Mutating a nanobody against a mannitol-specific enzyme IIA

The target is the mannitol-specific phosphotransferase enzyme IIA component of Erysipelothrix larvae.

Target sequence: MEMEITFQDIELNMAFQTKEDSIRYAGRKLVERGYVVEPYIETMIQRDILTTTYIGNGVAIPHGTDEARDFILKSGIVVLQVPQGIEYNGECATVIFGIAGKNNTHMDILSQIAIVCSNEDNVKRITNAESKEEIIQILNGK

Starting nanobody, numbered sequentially along the chain: QVQLVESGGGLVQPGRSLRLSCAASGYGGIILEMAWYRQAPGKQRELVASITLFGSAKYADSVKGRFTISRDNGKNTVYLQMNSLKPEDTAVYYCNVPGTDYWGQGTQVTVSS

Structure prediction before any mutation:
Amino acid sequence: MEMEITFQDIELNMAFQTKEDSIRYAGRKLVERGYVVEPYIETMIQRDILTTTYIGNGVAIPHGTDEARDFILKSGIVVLQVPQGIEYNGECATVIFGIAGKNNTHMDILSQIAIVCSNEDNVKRITNAESKEEIIQILNGK
Amino acid sequence: QVQLVESGGGLVQPGRSLRLSCAASGYGGIILEMAWYRQAPGKQRELVASITLFGSAKYADSVKGRFTISRDNGKNTVYLQMNSLKPEDTAVYYCNVPGTDYWGQGTQVTVSS
């Protein structure tokens, strides 16, 4: 369990009016963190239009299209805690992972999210966390 | 290369059941969503059901309550349990990774007395 996540990658207590707003916020955070250049954001919107980025258990994983890899500067994730939920694919997402991943790094990030978030109790713990430190510990399997 | 292989089709009487399987291979990671489509003679291909990585499922109205999609993530295999089959369900059923050109070759389901 080796996701490198820092306080600057996490936003607590977010609320959004639309799914698109949440995807664009995640994308701006990825740009601010130096993971992607700005054109990546629109590819995240395009990717979600192709097929849902909601994966179940209250979790969504907005990320760019396969063709967007040239917009990725380095692999990384951002975490948005959305306690009131936001609709993705007719379901309520309370944890949103904005993802920038190249090749095998993309698969490693998805595998780690799958390990932790396949357990609904872990998603509830992230949703109810009161600090960024708590979220980091949960994502590292603690 | 990604390969999707469907199985489980056949000829059955109305009211009977069939279970379709689709095994994915050659995919170098986690498949986030799997779907079943169908195409009846003279009709356009239509979505039947889809399922996300953690099991959130969607169904066409025409099959809701009768069909159940499921997946085994350890085997990269998706299933379609088709109960209470009707003649209108007659079609070639295709497995797909939504948003890609990855399609299986299809399996024929024929519901006839």
């Amino acid at each position: 369990m080796e996701m490198e996540i820092t306080f600057q990658d996490i936003e607590l207590n977010m609320a959004f009016q639309t799914k698109e707003d949440s995807i664009r916020y995640a994308g701006r955070k990825l740009v601010e963190r130096g993971y992607v250049v700005e054109p990546y954001i629109e590819t995240m919107i395009q990717r979600d239009i192709l097929t849902t980025t909601y994966i179940g258990n209250g979790v969504a994983i907005p990320h760019g299209t396969d063709e967007a890899r040239d917009f990725i500067l380095k692999s990384g994730i951002v975490v948005l805690q959305v306690p009131q939920g936001i609709e993705y694919n007719g379901e309520c997402a309370t944890v949103i992972f904005g993802i920038a991943g190249k090749n095998n790094t993309h698969m490693d990030i998805l595998s780690q999210i799958a390990i932790v978030c396949s357990n609904e109790d872990n998603v509830k713990r992230i949703t109810n966390a009161e600090s960024k430190e708590e979220i980091i510990q949960i994502l590292n399997g603690k | 290369q990604v390969q999707l292989v469907e199985s489980g089709g056949g000829l059955v009487q109305p009211g009977r059941s069939l279970r379709l399987s689709c095994a994915a291979s050659g995919y170098g990671g986690i498949i986030l969503e799997m779907a079943w489509y169908r195409q009846a003679p003279g009709k356009q291909r239509e979505l039947v059901a889809s399922i996300t990585l953690f099991g959130s499922a969607k169904y066409a109205d025409s099959v809701k309550g009768r069909f159940t999609i499921s997946r085994d993530n350890g085997k990269n295999t998706v299933y379609l349990q088709m109960n209470s089959l009707k003649p209108e369900d007659t079609a070639v059923y295709y497995c797909n990774v939504p948003g890609t050109d990855y399609w299986g070759q299809g399996t024929q389901v024929t519901v006839s007395s």

All structures and changes in binding here are computed predictions, and none has been checked by experiment.

What follows from mutating the binder's CDR1 with G to T at position 28, I to P at 30, L to I at 32 and E to N at 33? G28 grazes target M107, I30 rests on target L110 and S111, L32 on target I61 and L110, and E33 brushes target T51 and T52. Predicted binding is far weaker, with no reliable pose. Proline may distort the loop.

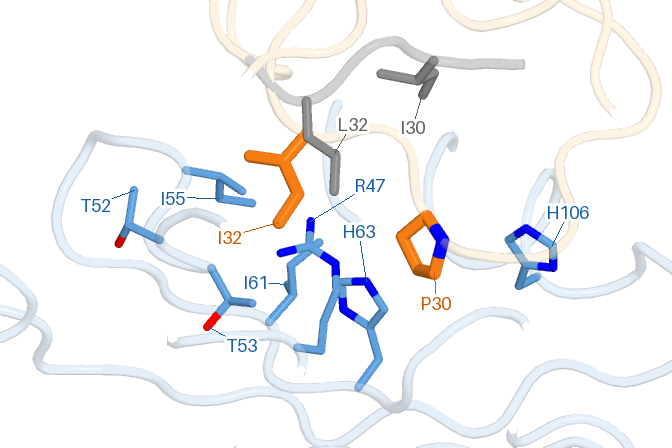
L to I at 32 and I to P at 30 near target I61 and H63, with old side chains gray, new ones orange and target residues blue. Here and below, any dashes link polar atoms that lie close in one sampled model; a bond that most other predictions lack is treated as absent in the text.

What about L to Y at position 32, T to V at 52, F to L at 54 and S to L at 56? In CDR2, T52 and the backbone of F54 hydrogen-bond to the backbone of target I55. F54 also lies against target I55, G56, N57, A114, C117 and S118, while S56 touches target Y54 and bonds to target E91. Predicted affinity falls sharply, and the pose is uncertain. Losing the hydroxyl of binder T52 may contribute.

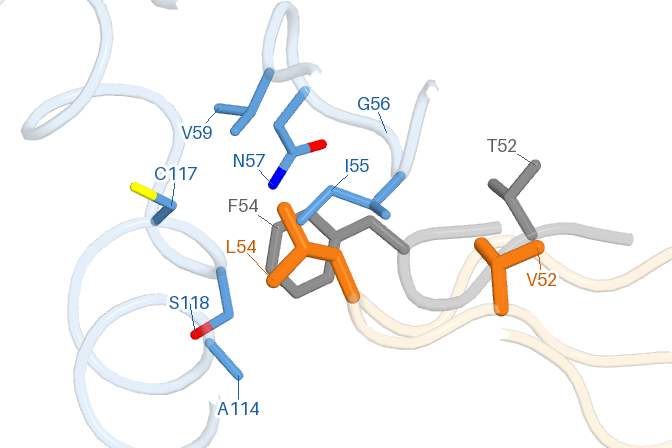
F to L at 54 and T to V at 52, with target I55, A114 and C117.

How does F to H at position 54 fare with G to W at 99, a CDR3 residue skimming target L50 and T51? The pair is predicted to be strongly deleterious and cannot be placed with confidence. Histidine may be too polar for the patch around target I55.

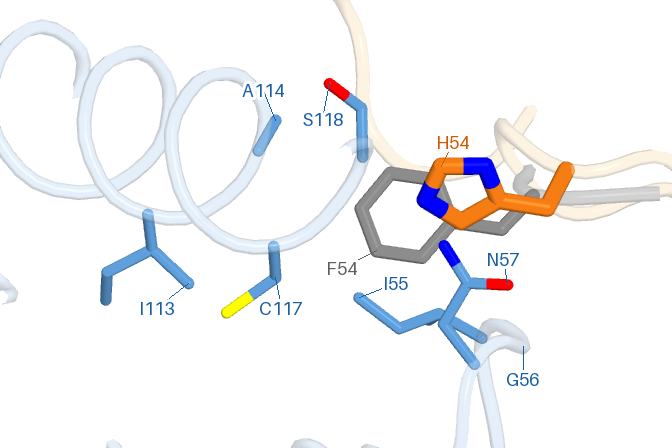
F to H at 54, with target I55, A114 and C117.

What happens with L to R at position 53, F to R at 54, S to R at 56 and G to K at 99? Binder L53, like F54, leans on target I55. Predicted affinity is much lower, and no dependable pose emerges. Clustered positive charges probably suit this largely nonpolar patch poorly.

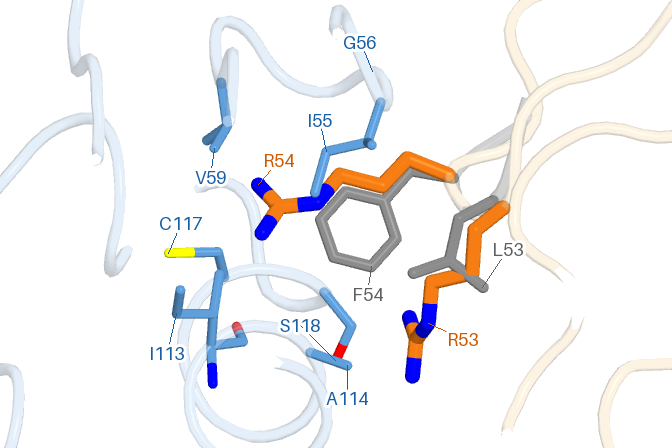
F to R at 54 and L to R at 53, overlaid on the parent's pose near target I55 and C117.

What comes of G to S at position 29, L to V at 53, F to Y at 54 and G to S at 55? The glycines lightly touch target M107 and I55, respectively. Predicted binding is far weaker, with the placement unresolved. The loops may need glycine's flexibility, or the tyrosine hydroxyl may fit badly.

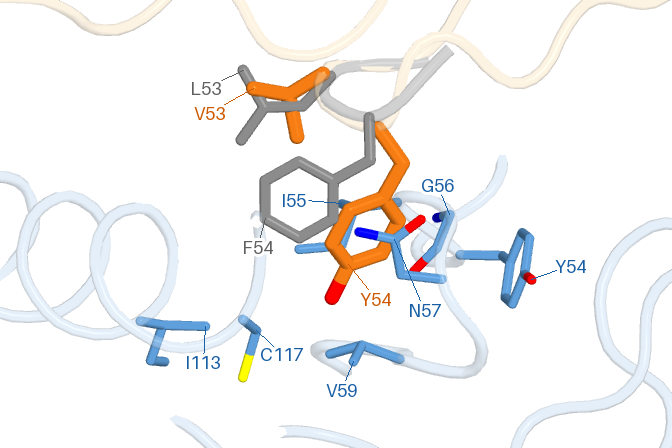
F to Y at 54 and L to V at 53, overlaid on the parent's pose near target I55 and C117.

How do I to V at position 30, L to D at 32, L to Y at 53 and S to Y at 56 compare? The original residues cover target L110, S111, I61, I55 and Y54. Predicted affinity falls steeply, leaving no trustworthy contacts. Burying aspartate against target I61 and L110 would plausibly be costly.

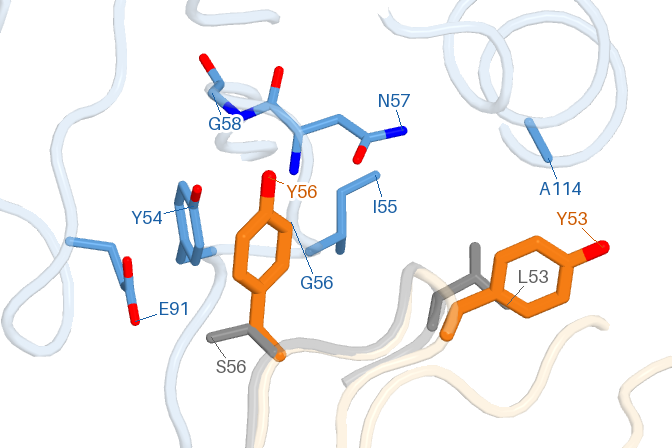
S to Y at 56 and L to Y at 53, overlaid on the parent's pose near target Y54, I55 and E91.

What if the mutations are G to N at position 28, G to A at 29, L to F at 32 and L to D at 53? Both glycines graze target M107, and the leucines meet target I61, L110 and I55. The step is predicted to be highly deleterious, and the pose is unsettled. A charge beside target I55 is one possible cause.

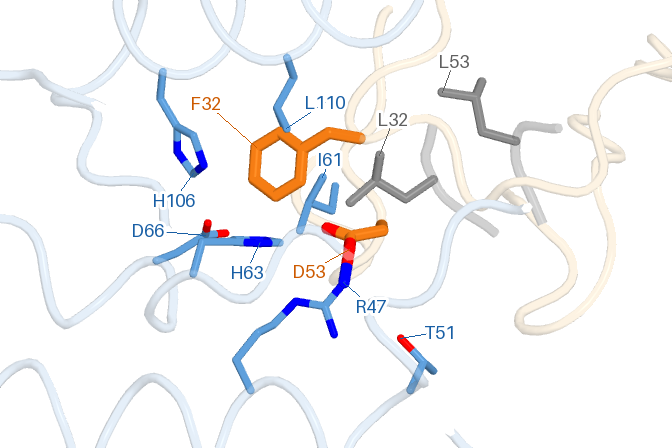
L to F at 32 and L to D at 53, with target I61, H63 and L110.

What does G to N at position 28 do alongside P to V at 98, where proline rests on target T51? Predicted binding is much weaker, without a credible pose. Every variant replacing binder G28 has fared poorly, which hints at a backbone preference, though none isolates it.

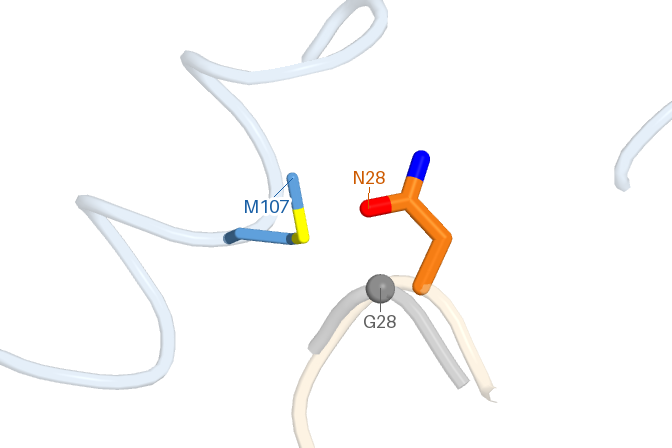
G to N at 28, overlaid on the parent's pose beside target M107.

What about I to T at position 30, E to Q at 33, S to L at 56 and G to E at 99? Here the main existing contacts are I30 with target L110 and S111, and S56 with target Y54 and E91. Predicted affinity is far lower, and no reliable structure shows why. The starting design remains the parent.

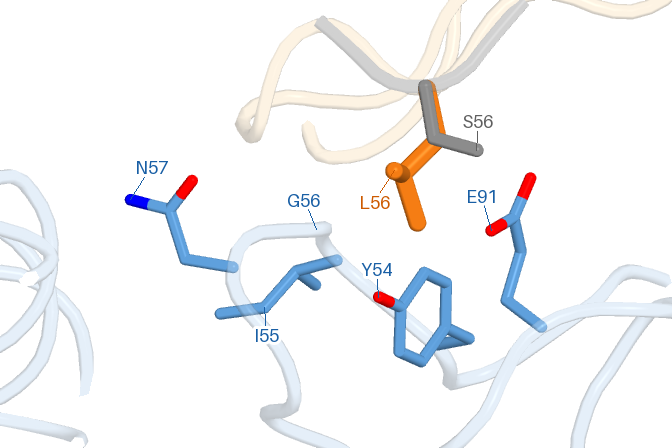
S to L at 56, overlaid on the parent's pose near target Y54 and E91.

How does F to L at position 54 fare with P to G at 98? F54 sits between target I55 and the helix bearing C117, and P98 meets target T51. Predicted affinity rises, and this becomes the parent. L54 keeps the backbone bond and the packing, except with target N57, while G98 only brushes target T51. Leucine seems sufficient and glycine may relax CDR3, but the contacts do not explain the gain.

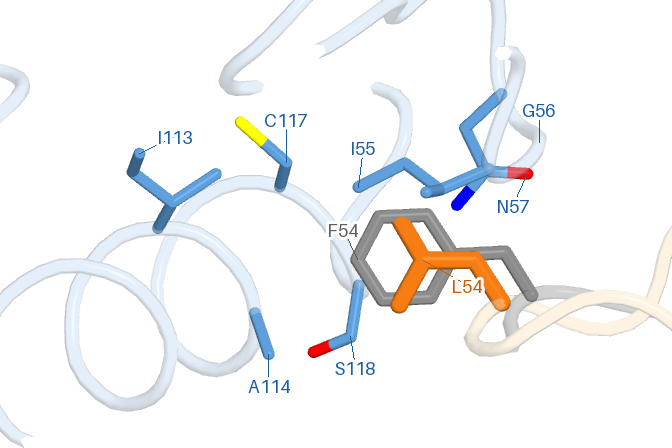
F to L at 54, with target I55, A114, C117 and S118.

What follows from G to N at position 29, beside target M107, and L to D at 54, against target I55 and C117? Predicted binding is weaker than the parent's. The binder adopts a different pose, with N29 on target S118 and D54 hydrogen-bonding to target R47, H63 and H106. Aspartate probably cannot settle where leucine sat.

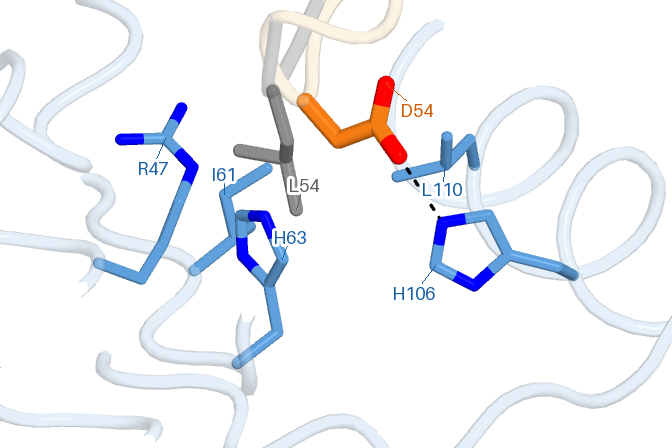
L to D at 54, with the parent overlaid on the new pose near target R47, H63 and H106.

What of L to W at position 53, which lies on target I55, with G to T at 99, near target L50 and T51? Predicted affinity is lower. W53 reaches target A114 while binder L54 loses that contact, and T99 merely grazes target T51. The large ring may crowd its neighbor.

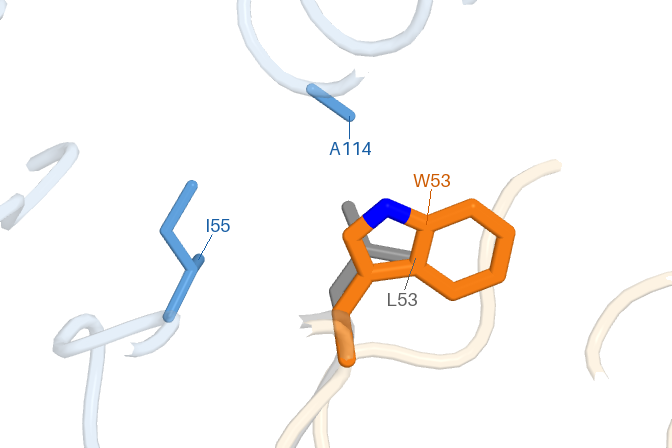
L to W at 53, with target I55 and A114.

What happens with L to G at position 32 and G to W at 98? In this parent, L32 contacts target I61 and G98 skims target T51. The pair is predicted to be severely deleterious, with no convincing pose. It may leave a hollow at one site and overfill the other.

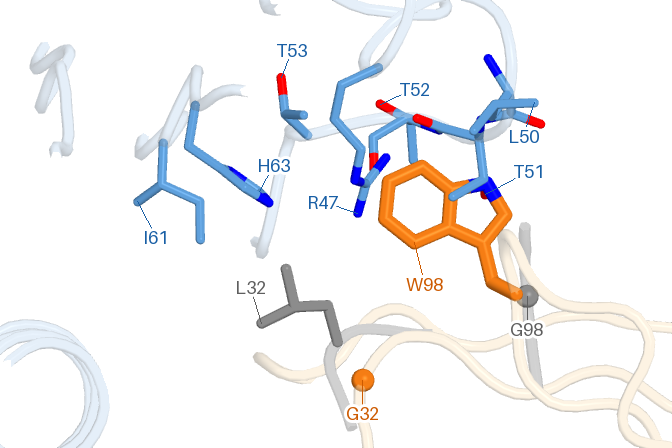
G to W at 98 and L to G at 32, overlaid on the parent's pose near target T51 and I61.

How do L to F at position 32, E to F at 33, A to T at 57 and D to E at 101 fare? L32 touches target I61, E33 hydrogen-bonds to target T51, and the others make no lasting contact. Predicted binding is stronger, and all four mutations are carried forward.

In a shifted pose, F32 spreads over target T53, I55, I61, H63 and L110, and F33 meets target T52 and N89. Binder Y27 gains a hydrogen bond to target R47 and packing against target L50 and T51, while binder I30 and S56 lose their packing. Binder T57 and E101 still make no steady contact, so the rings are the likelier cause. Since F32 also appeared in an earlier losing step, its value seems to depend on its neighbors.

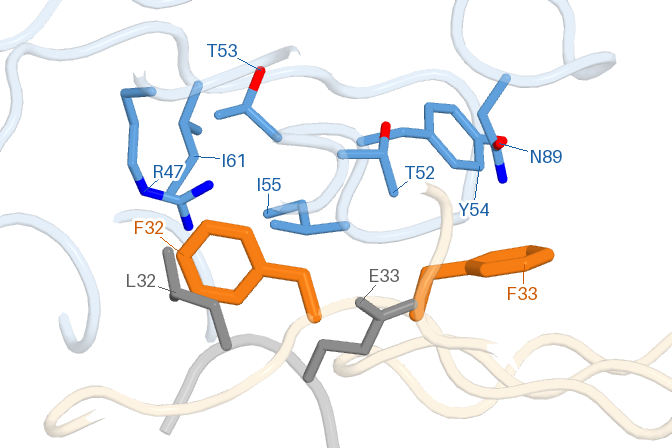
L to F at 32 and E to F at 33, with target T52, I55, I61 and N89.

What comes of F to N at position 32, L to K at 53, S to V at 56 and G to M at 99? F32 and L53 now share target I55 and L110, and L53 also bonds backbone to backbone with target I55. S56 and G99 make only glancing contact. Predicted affinity falls greatly, and the binder has no clear placement. Polar side chains probably disrupt this hydrophobic cluster.

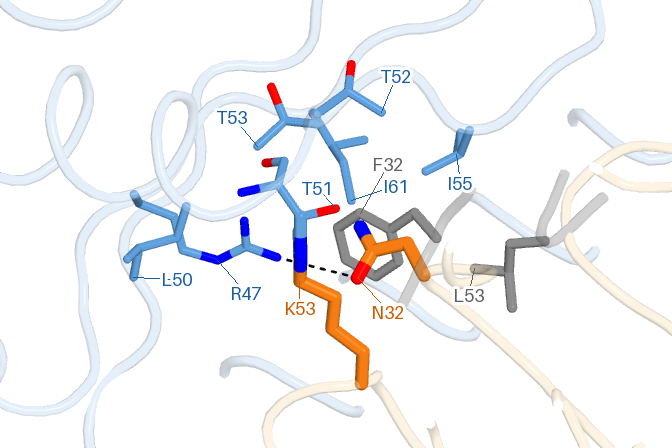
F to N at 32 and L to K at 53, with target T53, I55 and I61.

What about I to Y at position 30, which brushes target R47 and M107, and F to H at 33, which lies on target T52 and N89? This is predicted to be deleterious. Y30 settles against target M107, but H33 keeps only target T52, and binder V97 loses its backbone bond to target T51. The smaller, more polar ring may support this region less well.

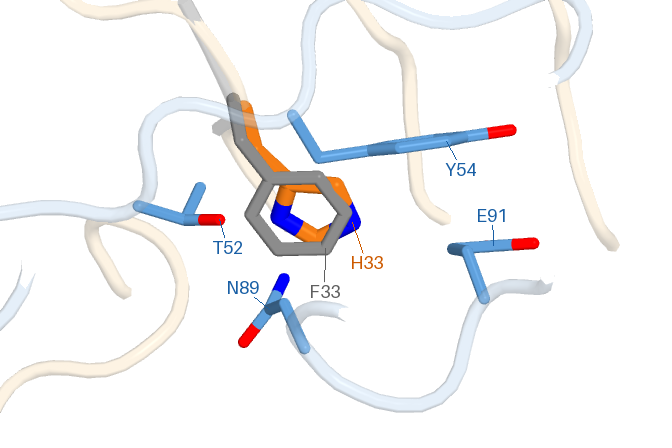
F to H at 33, with target T52 and N89.

How does F to G at position 33 fare with L to F at 54? F33 meets target T52 and N89, and L54 occupies the site by target I55 and C117. Predicted binding is far weaker. F54 matches leucine's contacts, but G33 has no steady partner, the pose shifts, and binder Y27 loses its hold, even as binder I30 and S56 regain some packing. This points to the missing ring at 33, without isolating it.

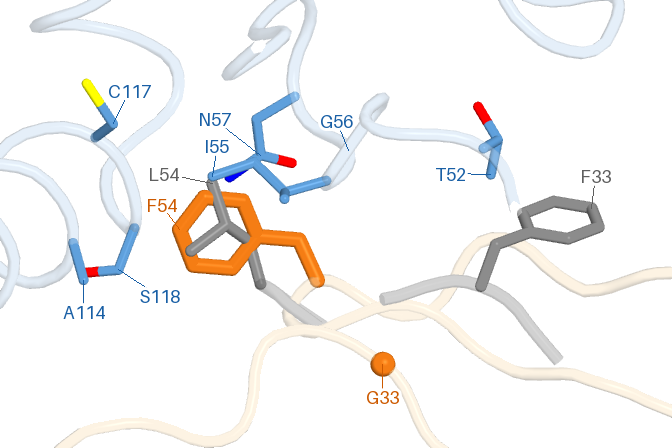
L to F at 54 and F to G at 33, with target T52, I55 and C117.

The best design carries L to F at position 32, E to F at 33, F to L at 54, A to T at 57, P to G at 98 and D to E at 101. Its predicted binding is far stronger than the starting design's, and its interface is modelled with moderate confidence.

Final sequence: QVQLVESGGGLVQPGRSLRLSCAASGYGGIIFFMAWYRQAPGKQRELVASITLLGSTKYADSVKGRFTISRDNGKNTVYLQMNSLKPEDTAVYYCNVGGTEYWGQGTQVTVSS

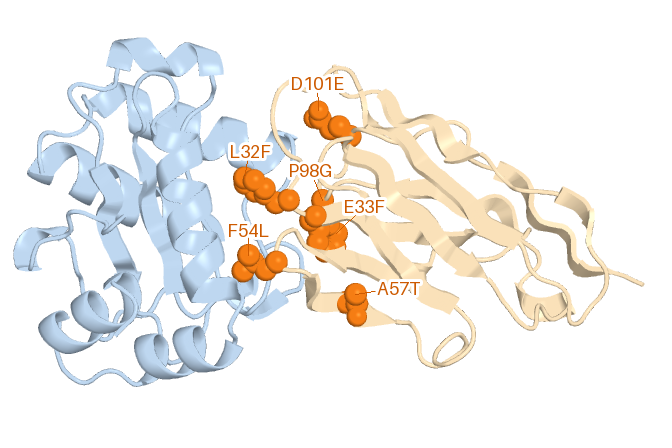
The final complex, with the target pale blue, the binder pale orange and mutated side chains as orange spheres.

The predictions favor a hydrophobic center: binder F32 over target I55, I61 and L110, binder F33 against target T52 and N89, and binder L53 and L54 around target I55, with L54 reaching target A114 and C117. Hydrogen bonds tie binder T52, L53 and L54 to the backbone of target I55, and the backbone of binder V97 and G98 to target T51 and T52. Around these, binder Y27 bonds to target R47, binder K58 forms a salt bridge with target E91, and binder V2, Y27 and Y102 gather on target L50.

The predictions disfavor charges at binder positions 53 and 54, small or polar replacements for the rings at 32 and 33, tryptophan at 53 or 98, and loss of the glycines at 28, 29 and 99. Every step combines mutations, so each of these preferences remains an inference.